Mutating an antibody Fv against a ribonuclease P protein

The surface covered by this antibody fragment was a stretch of β-sheet, with its flanking helices and loops, on the ribonuclease P protein component from the Microgenomates group. It mixed hydrophobic side chains with polar amides and several lysines. All structures and binding outcomes described here were computed predictions, and none was measured experimentally.

Target sequence: MLPSDRTLKATEYDKVKKLGKVYQSNSFQLLINDRKDKNLTKFGFIISNNVDKLAVHRNRVKRAMRESARQTMFSIPNGMDMIFIAKQNIVKMTTDEIMKEMKEYLLNTRFN

Starting Fv: VH: DVQLQESGPSLVKPSQTLSLTCSVTGDPQAIDGLSWIRKFPGNRLEYMGYVTFRGSTYYNPSLKSRISITRDTSKNQYYLDLNSVTTEDTATYYCANVAMNYWGQGTLVTVSA VL: DIVLTQSPATLSVTPGNSVSLSCRASQSIDFLLHWYQQKSHESPRLLIKYTDVLESGIPSRFRGRGRGTRFRLSINSVETEDFGMYFCQQTFSSNQTFGGGTKLEIK

Predicted complex (target, then binder):
């Protein structure tokens, strides 16, 4: 479970959408706003109803993404707000495939 | 400040490989990869694919058997190869960062015997 | 593929008047729709990202709205430099697609 001090609040999402730099992956798009401070990096997740109509399916995706962030958060620099936006194909991926993609992405992406 | 510039031949014969380079200058660290987009006569845009800084790729399914997008991080260059071209591949080719807020000027490639 | 249908194909307007351009998606794409301008002999220019977020440096007379399958780009008080092609684009699927464009021309 992702700690609350690492969870981006819903009211903060618009700022990240406006200011964030875009990164691409196969199953998600990642927006990153560099706050230019030393506070903890926070994570947000958007899984649209249009990705899958069933909440249980969307919740599986969200849990996979949250756990990936939790497992990598100490290896990621502080000072950022990150939003993961699920692409349409993510619901056809297993939990393990989602987590592998996201963890590899987070651990190997150049953050400037 | 990021600048993108396409380079390569303006004329390619049918059945050959179209090869283009996108050079990134200014602040190449401001991007995490590159997309290729083409504009056909008649103003139709087609997203061709991308390669991330780390080499992860996506290709448009309509092109998947013919396209390769690569990069050389030491040169800050990205490449498009499109095999077995036909006259239907005649288009203006653009590179753009993955956020698509920085674009090259475009290069017209004509496929003609 | 997600098909984006832009209408009208051509829109004639006198400078100073306001216009609205339509983009319809063949399935819901939530808010993941973006707008580009392309003038003659220029590269596309990102205007609006994520339906309604104005890209840095874009004049405030441009405004986006919509959700799901129906999206609009509004230009309040069209200026002479606004004439050209306008394209919508979706990034909801990995197979990103563009609309067919609307030509904005002087009346």
């Amino acid at each position: 479970m992702l700690p609350s001090d690492r969870t981006l609040k819903a009211t903060e999402y618009d700022k990240v959408k406006k200011l964030g730099k875009v990164y691409q992956s196969n199953s998600f798009q990642l927006l990153i706003n560099d706050r230019k401070d030393k506070n903890l990096t926070k994570f947000g997740f958007i899984i649209s109803n249009n990705v899958d109509k069933l909440a249980v399916h969307r919740n599986r995706v969200k849990r996979a993404m949250r756990e990936s962030a939790r497992q990598t958060m100490f290896s990621i620099p502080n000072g950022m707000d990150m939003i993961f936006i699920a692409k349409q194909n993510i619901v056809k991926m297993t939990t393990d495939e989602i987590m592998k993609e996201m963890k590899e992405y987070l651990l190997n992406t150049r953050f400037n | 400040d990021v600048q993108l510039q396409e380079s390569g031949p303006s004329l390619v014969k049918p059945s050959q490989t179209l090869s283009l380079t996108c050079s990134v200058t200014g602040d190449p660290q401001a991007i995490d990869g590159l997309s290729w987009i083409r504009k056909f006569p008649g103003n139709r845009l087609e997203y061709m694919g991308y390669v991330t800084f780390r080499g992860s790729t996506y290709y448009n399914p309509s092109l998947k058997s013919r396209i390769s997008i690569t990069r050389d991080t030491s040169k800050n260059q990205y490449y498009l190869d499109l095999n077995s071209v036909t006259t239907e591949d005649t288009a203006t080719y653009y590179c753009a960062n993955v956020a698509m807020n920085y674009w090259g000027q475009g290069t017209l490639v004509t496929v003609s015997a | 593929d997600i098909v984006l249908t832009q209408s009208p194909a051509t829109l004639s307007v006198t400078p100073g008047n306001s216009v609205s351009l339509s983009c319809r998606a063949s399935q819901s794409i939530d808010f993941l729709l973006h707008w580009y301008q392309q003038k003659s002999h220029e590269s596309p220019r990102l205007l609006i990202k994520y339906t309604d977020v104005l890209e840095s440096g874009i004049p405030s007379r441009f405004r986006g709205r919509g959700r799901g399958t129906r999206f609009r780009l509004s230009i309040n008080s069209v200026e002479t430099e606004d004439f050209g092609m306008y394209f919508c684009q979706q990034t909801f699927s990995s197979n990103q697609t563009f609309g067919g464009g609307t030509k904005l021309e002087i009346k």

Residues are numbered sequentially along each chain, not by an antibody convention. Binder residues are labelled heavy or light, and all others belong to the target. At the start, the heavy chain lay over the strand from V22 to Q24 and reached the helix bearing Y105 and N108. The light chain covered L31, I46 and I85, extending to K17 and K18 and to N50 and Q88. Each round made one mutation in the incumbent, the best design so far.

Round 1 introduced heavy G33->Q in CDR-H1, which according to the prediction made the binder far better at holding the target. Glycine had made no steady contact. Glutamine lay against Y23 and hydrogen-bonded to Y105 and the backbone of Q24. Its length and terminal amide probably suited the site by bridging strand and helix. Elsewhere, light T91 gained a hydrogen bond to Q29, while heavy R54 left Y105. The variant became the incumbent.

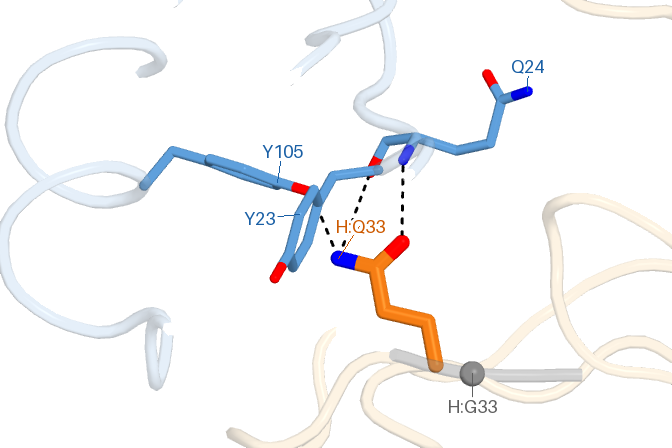
Heavy G33->Q is shown with Y23, Q24 and Y105, with the old side chain in gray, the new one in orange and target residues in blue. The close-ups each come from a single predicted structure, whose polar contacts are dashed; the text counts only contacts that most of the models share.

In round 2, light T91->H in CDR-L3 was predicted to underperform the incumbent. Threonine had hydrogen-bonded to Q29; histidine rested against that residue and bonded to it through its own backbone. Light L54 gained a backbone bond to K18, but packing was lost between light Y50 and Q29, light F31 and I85, and heavy D32 and Y23. The larger ring may have displaced its neighbours, and threonine was kept.

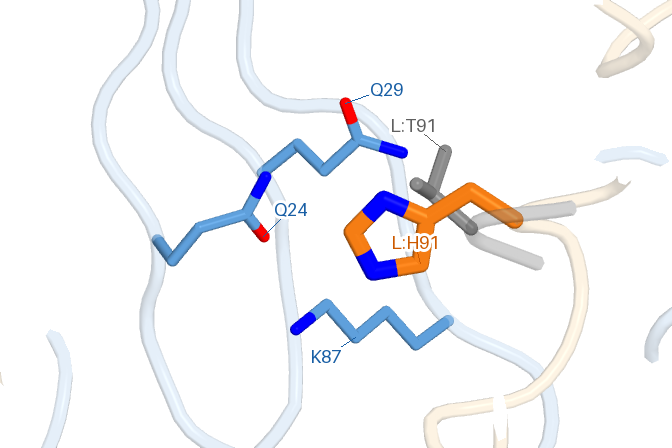
Light T91->H is shown with target Q24, Q29 and K87.

Round 3, heavy D32->K in CDR-H1, was a computed regression from the incumbent. Aspartate had formed a salt bridge with K21 and lain against Y23. Lysine did neither, only grazing R110 and N112, and heavy Q33 also lost its packing with Y23. A positive charge was probably ill suited to a site near K21 and R110, and aspartate stayed.

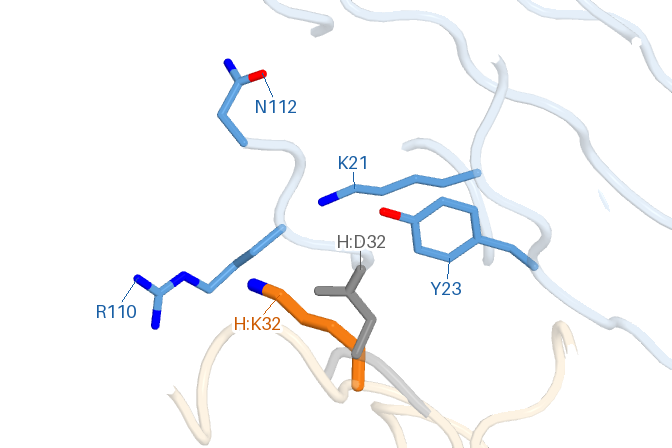
Heavy D32->K is shown with target K21, Y23, R110 and N112.

With light L54->N engineered into CDR-L2 in round 4, the target was expected to find the binder an essentially unchanged partner. Both leucine and asparagine made only glancing contact with K18, which suggested that this side chain contributed little. A salt bridge appeared between heavy D32 and R110 without evident benefit, and the incumbent stood.

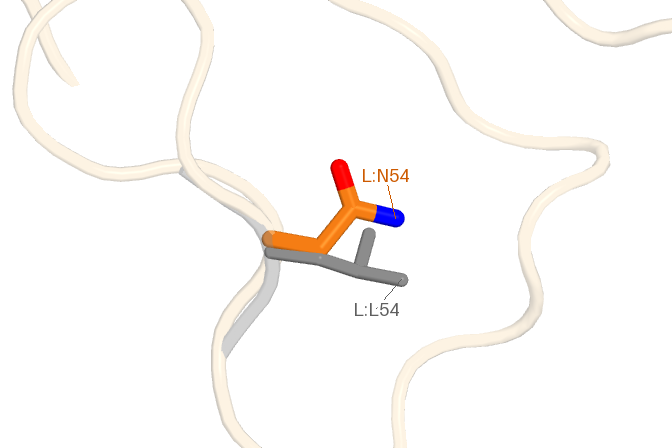
Light L54->N is shown with no target residue near enough to be drawn.

In round 5, the modelled interaction of the heavy V98->L variant lost a great deal of strength against the incumbent. Either side chain at this CDR-H3 position packed against Q24. With leucine, however, heavy Q33 lost its hydrogen bonds to Q24 and Y105, and heavy D32 came away from Y23. A new bond from heavy R54 to the E104 backbone did not compensate. The extra bulk seemed to have disturbed CDR-H1 on the same strand, so valine was retained.

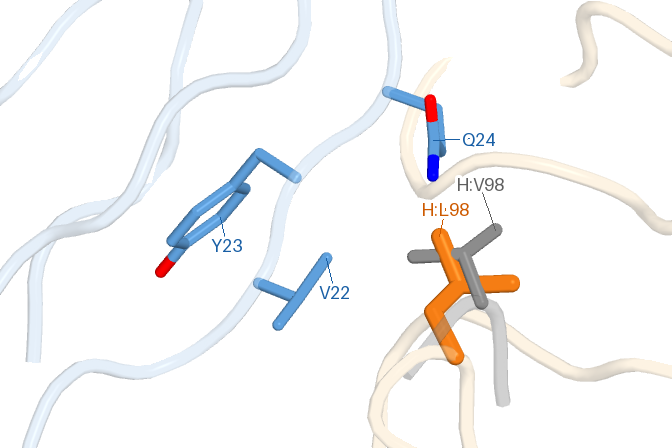
Heavy V98->L is shown with target V22, Y23 and Q24.

Round 6 tried light L54->H, which by prediction left the binder about as good at holding the target. The marginal contact with K18 became a hydrogen bond, and heavy D32 again paired with R110. The new bond used the binder's backbone, so it did not require the histidine ring. Like the asparagine result, this pointed to a tolerant position, and leucine stayed.

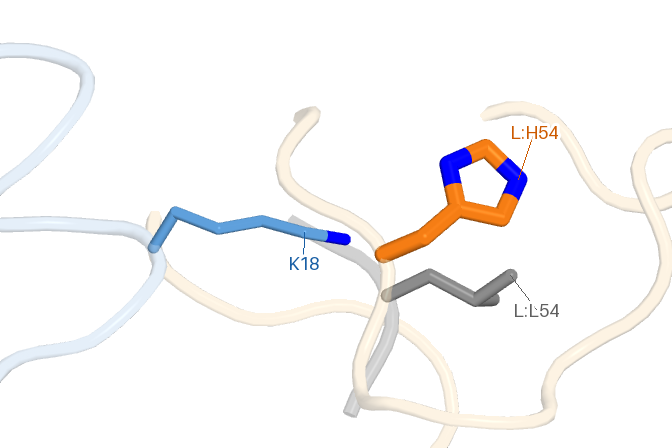
Light L54->H is shown with target K18.

In round 7, light F31->M in CDR-L1 fell below the incumbent in predicted binding. The phenyl ring had spanned K17, I46 and I85, whereas methionine reached only I85. Heavy Y50 also lost its bond to the S25 backbone. Hydrophobicity alone apparently could not replace the ring's wider reach, and the mutation was dropped.

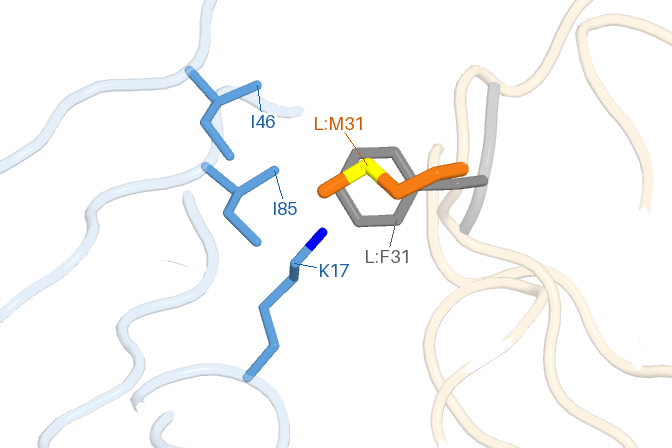
Light F31->M is shown with target K17, I46 and I85.

Round 8, heavy Q33->T, was a large predicted regression. Threonine rested against Q24 but reproduced neither glutamine's hydrogen bonds nor its contact with Y23. Light Y50 and light T91 lost contacts with Q29, and light F92 lost its backbone bond to Q88. New contacts from heavy D32 to Y105, heavy Y50 to K87 and heavy V98 to V22 did not offset this. Threonine, like glycine, was probably too short to bridge strand and helix, and glutamine remained.

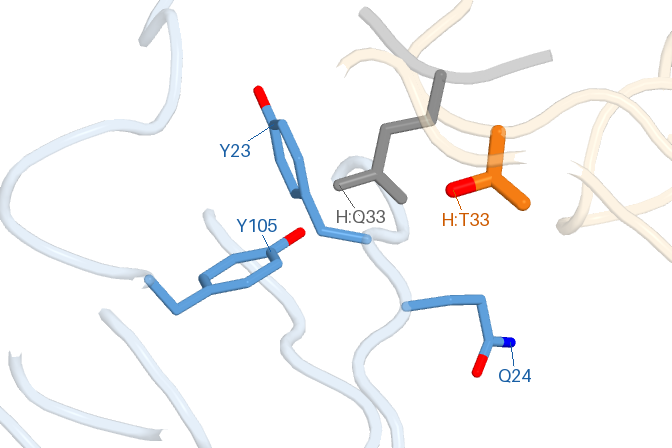
Heavy Q33->T is shown with target Y23, Q24 and Y105.

With heavy R54->T built into CDR-H2 in round 9, the binder was predicted to be a tighter partner. Arginine had packed against N108, which threonine hardly reached. However, the neighbouring heavy F53 now settled onto Y23 and Y105, and light L54 made a backbone bond to K18. Contacts from heavy D32 to Y23 and light T91 to Q29 were lost. Removing a long, charged side chain may have let the aromatic rings meet. This variant, which also carried heavy Q33, became the incumbent.

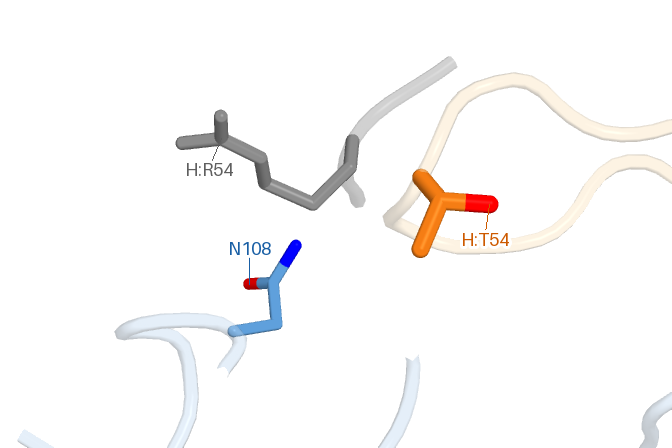
Heavy R54->T is shown with target N108.

In round 10, the light F31->E variant roughly kept the computed strength of the incumbent. Glutamate exchanged packing against K17, I46 and I85 for a salt bridge with K17. Nearby, light D30 gained a bond to N50, while light S28, light D30 and light V53 each lost some packing. Since methionine had lost K17 and fared worse, engaging this lysine by either ring or charge may have been what mattered. Phenylalanine was kept.

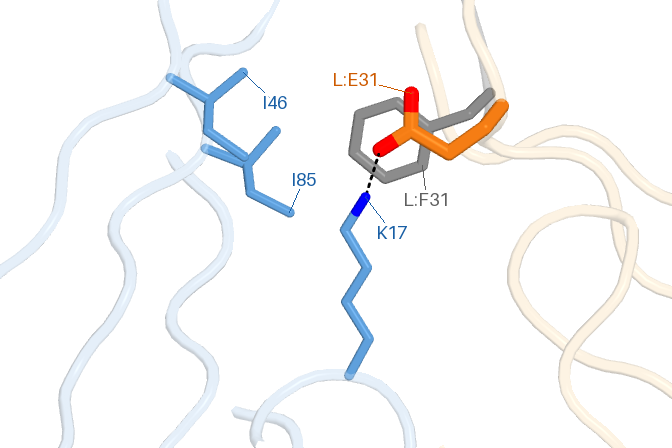
Light F31->E is shown with target K17, I46 and I85.

Round 11 placed light Y50->H in CDR-L2, and the predicted hold on the target was neither better nor worse. Histidine kept tyrosine's contact with L31 but gave up Q29 for a hydrogen bond to the K17 backbone. Light K49 lost its grip on K18, and light D30 traded packing against S48 for a bond to N50. The exchanges appeared to balance, and the incumbent was unchanged.

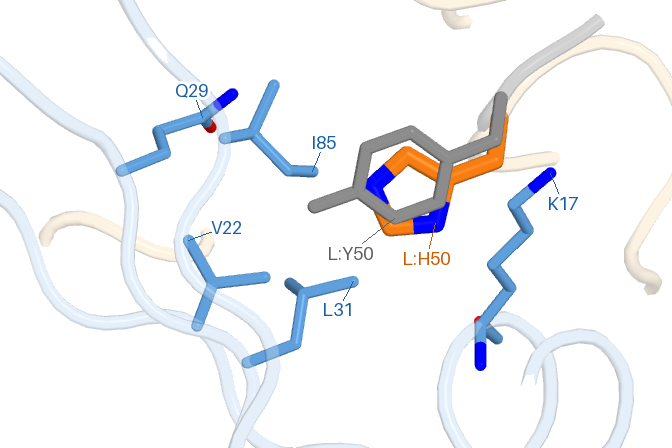
Light Y50->H is shown with target K17, V22, Q29, L31 and I85.

In round 12, light F92->D in CDR-L3 underperformed the incumbent in the prediction. Phenylalanine had covered N50, V51 and Q88 while its backbone bonded to that of Q88. Aspartate offered only a hydrogen bond to Q88, and light S28 lost its packing with N50. A small carboxylate was probably a poor substitute for a broad nonpolar face, so the ring stayed.

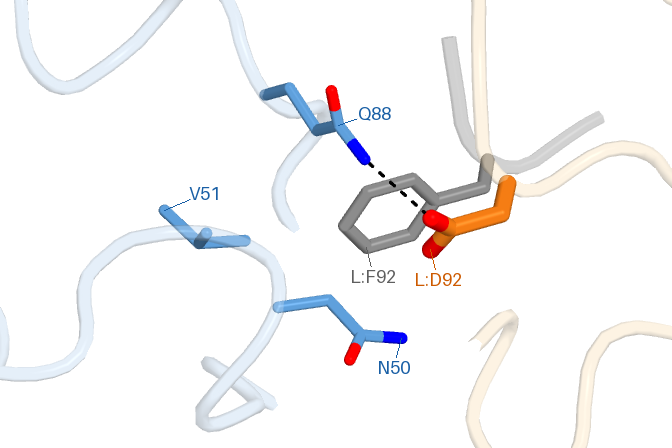
Light F92->D is shown with target N50, V51 and Q88.

Round 13, heavy Y50->W in CDR-H2, brought no clear change in predicted binding. Tyrosine had lain against Q24 and hydrogen-bonded to K87 and the S25 backbone. Tryptophan lost those bonds but spread across Q24, S25 and N26. Among other shifts, heavy Q33 gained packing with Q24 and heavy F53 left Y23. Added surface seemed to compensate for lost polar contacts, and the mutation was not adopted.

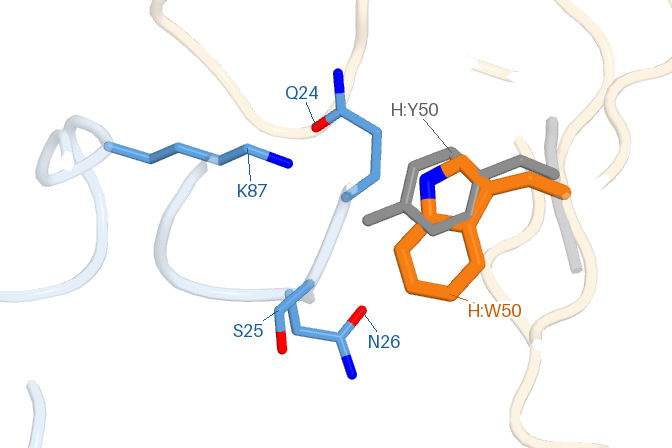
Heavy Y50->W is shown with target Q24, S25, N26 and K87.

With heavy D32->W in round 14, the target was expected to find the binder a far looser partner. The incumbent's aspartate had formed a salt bridge with R110, which tryptophan could not supply. The variant could not be placed reliably on the target, so its contacts offered no explanation. Together with the lysine result, this suggested a preference for a small acidic residue, and aspartate was retained.

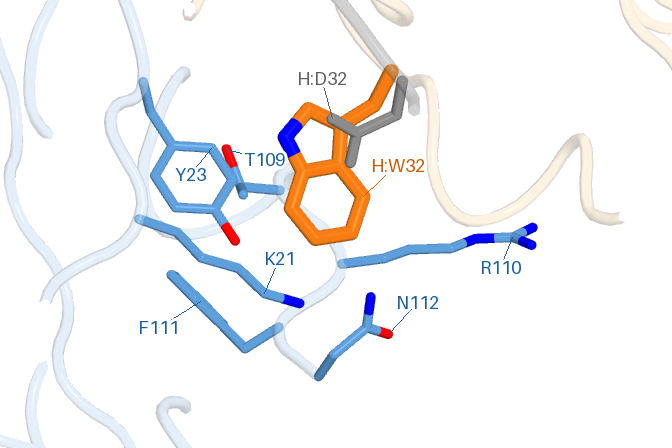
Heavy D32->W is shown with target K21, Y23 and T109 through N112.

In round 15, the modelled interaction of the light V53->I variant gained strength over the incumbent. Valine at this CDR-L2 position had rested against K17 and K18. Isoleucine kept both contacts and also reached D14, a turn away along the helix. Its extra carbon probably extended the packing without disturbing other contacts, and the variant became the incumbent.

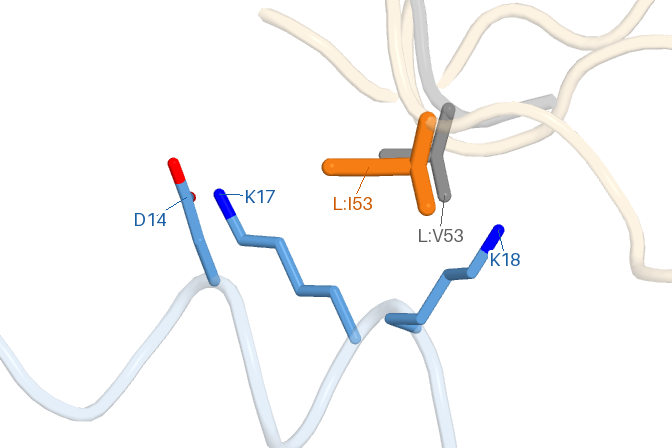
Light V53->I is shown with target D14, K17 and K18.

Round 16 introduced heavy T52->S in CDR-H2, which was predicted to make little difference to the hold on the target. Both side chains only brushed Q24 and Y105, so the missing methyl group probably mattered little. Light Q27 gained a bond to Q88 and light Y50 reached I85, while heavy Y50 lost its bond to K87. Threonine was kept.

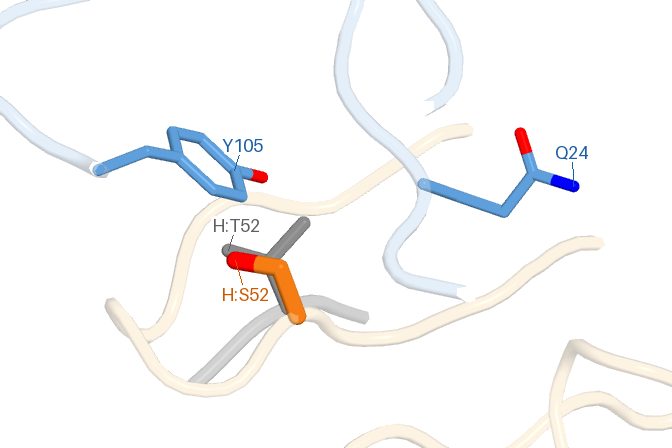
Heavy T52->S is shown with target Q24 and Y105.

The best design overall was heavy G33->Q + heavy R54->T + light V53->I. It was predicted to bind far better than the starting Fv, and its interface was modelled with confidence.

Final Fv: VH: DVQLQESGPSLVKPSQTLSLTCSVTGDPQAIDQLSWIRKFPGNRLEYMGYVTFTGSTYYNPSLKSRISITRDTSKNQYYLDLNSVTTEDTATYYCANVAMNYWGQGTLVTVSA VL: DIVLTQSPATLSVTPGNSVSLSCRASQSIDFLLHWYQQKSHESPRLLIKYTDILESGIPSRFRGRGRGTRFRLSINSVETEDFGMYFCQQTFSSNQTFGGGTKLEIK

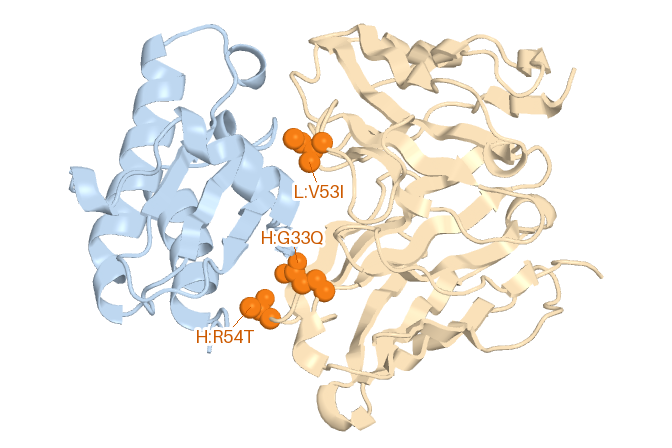
The whole final complex is shown with the target in pale blue, the binder in pale orange and the side chains that differ from the start as orange spheres.

On the heavy chain, the predictions favored glutamine at 33 to link Y23, Q24 and Y105, and aspartate at 32 to pair with K21 or R110. They favored threonine over arginine at heavy 54. In the final model it bonded to E104, while heavy F53 lay against Y23, Y105 and N108. Heavy 98 was better as a compact valine, and heavy 50 accepted either tyrosine or tryptophan over Q24.

On the light chain, the predictions favored isoleucine at 53 against the helix, phenylalanine at 92 over N50, V51 and Q88, and either phenylalanine or glutamate at 31 to engage K17. Light 50, light 54 and heavy 52 tolerated the replacements tried. The changes to avoid, on these predictions, were positive charge or a large ring at heavy 32, a short side chain at heavy 33, added bulk at heavy 98 or light 91, methionine at light 31 and a small acid at light 92.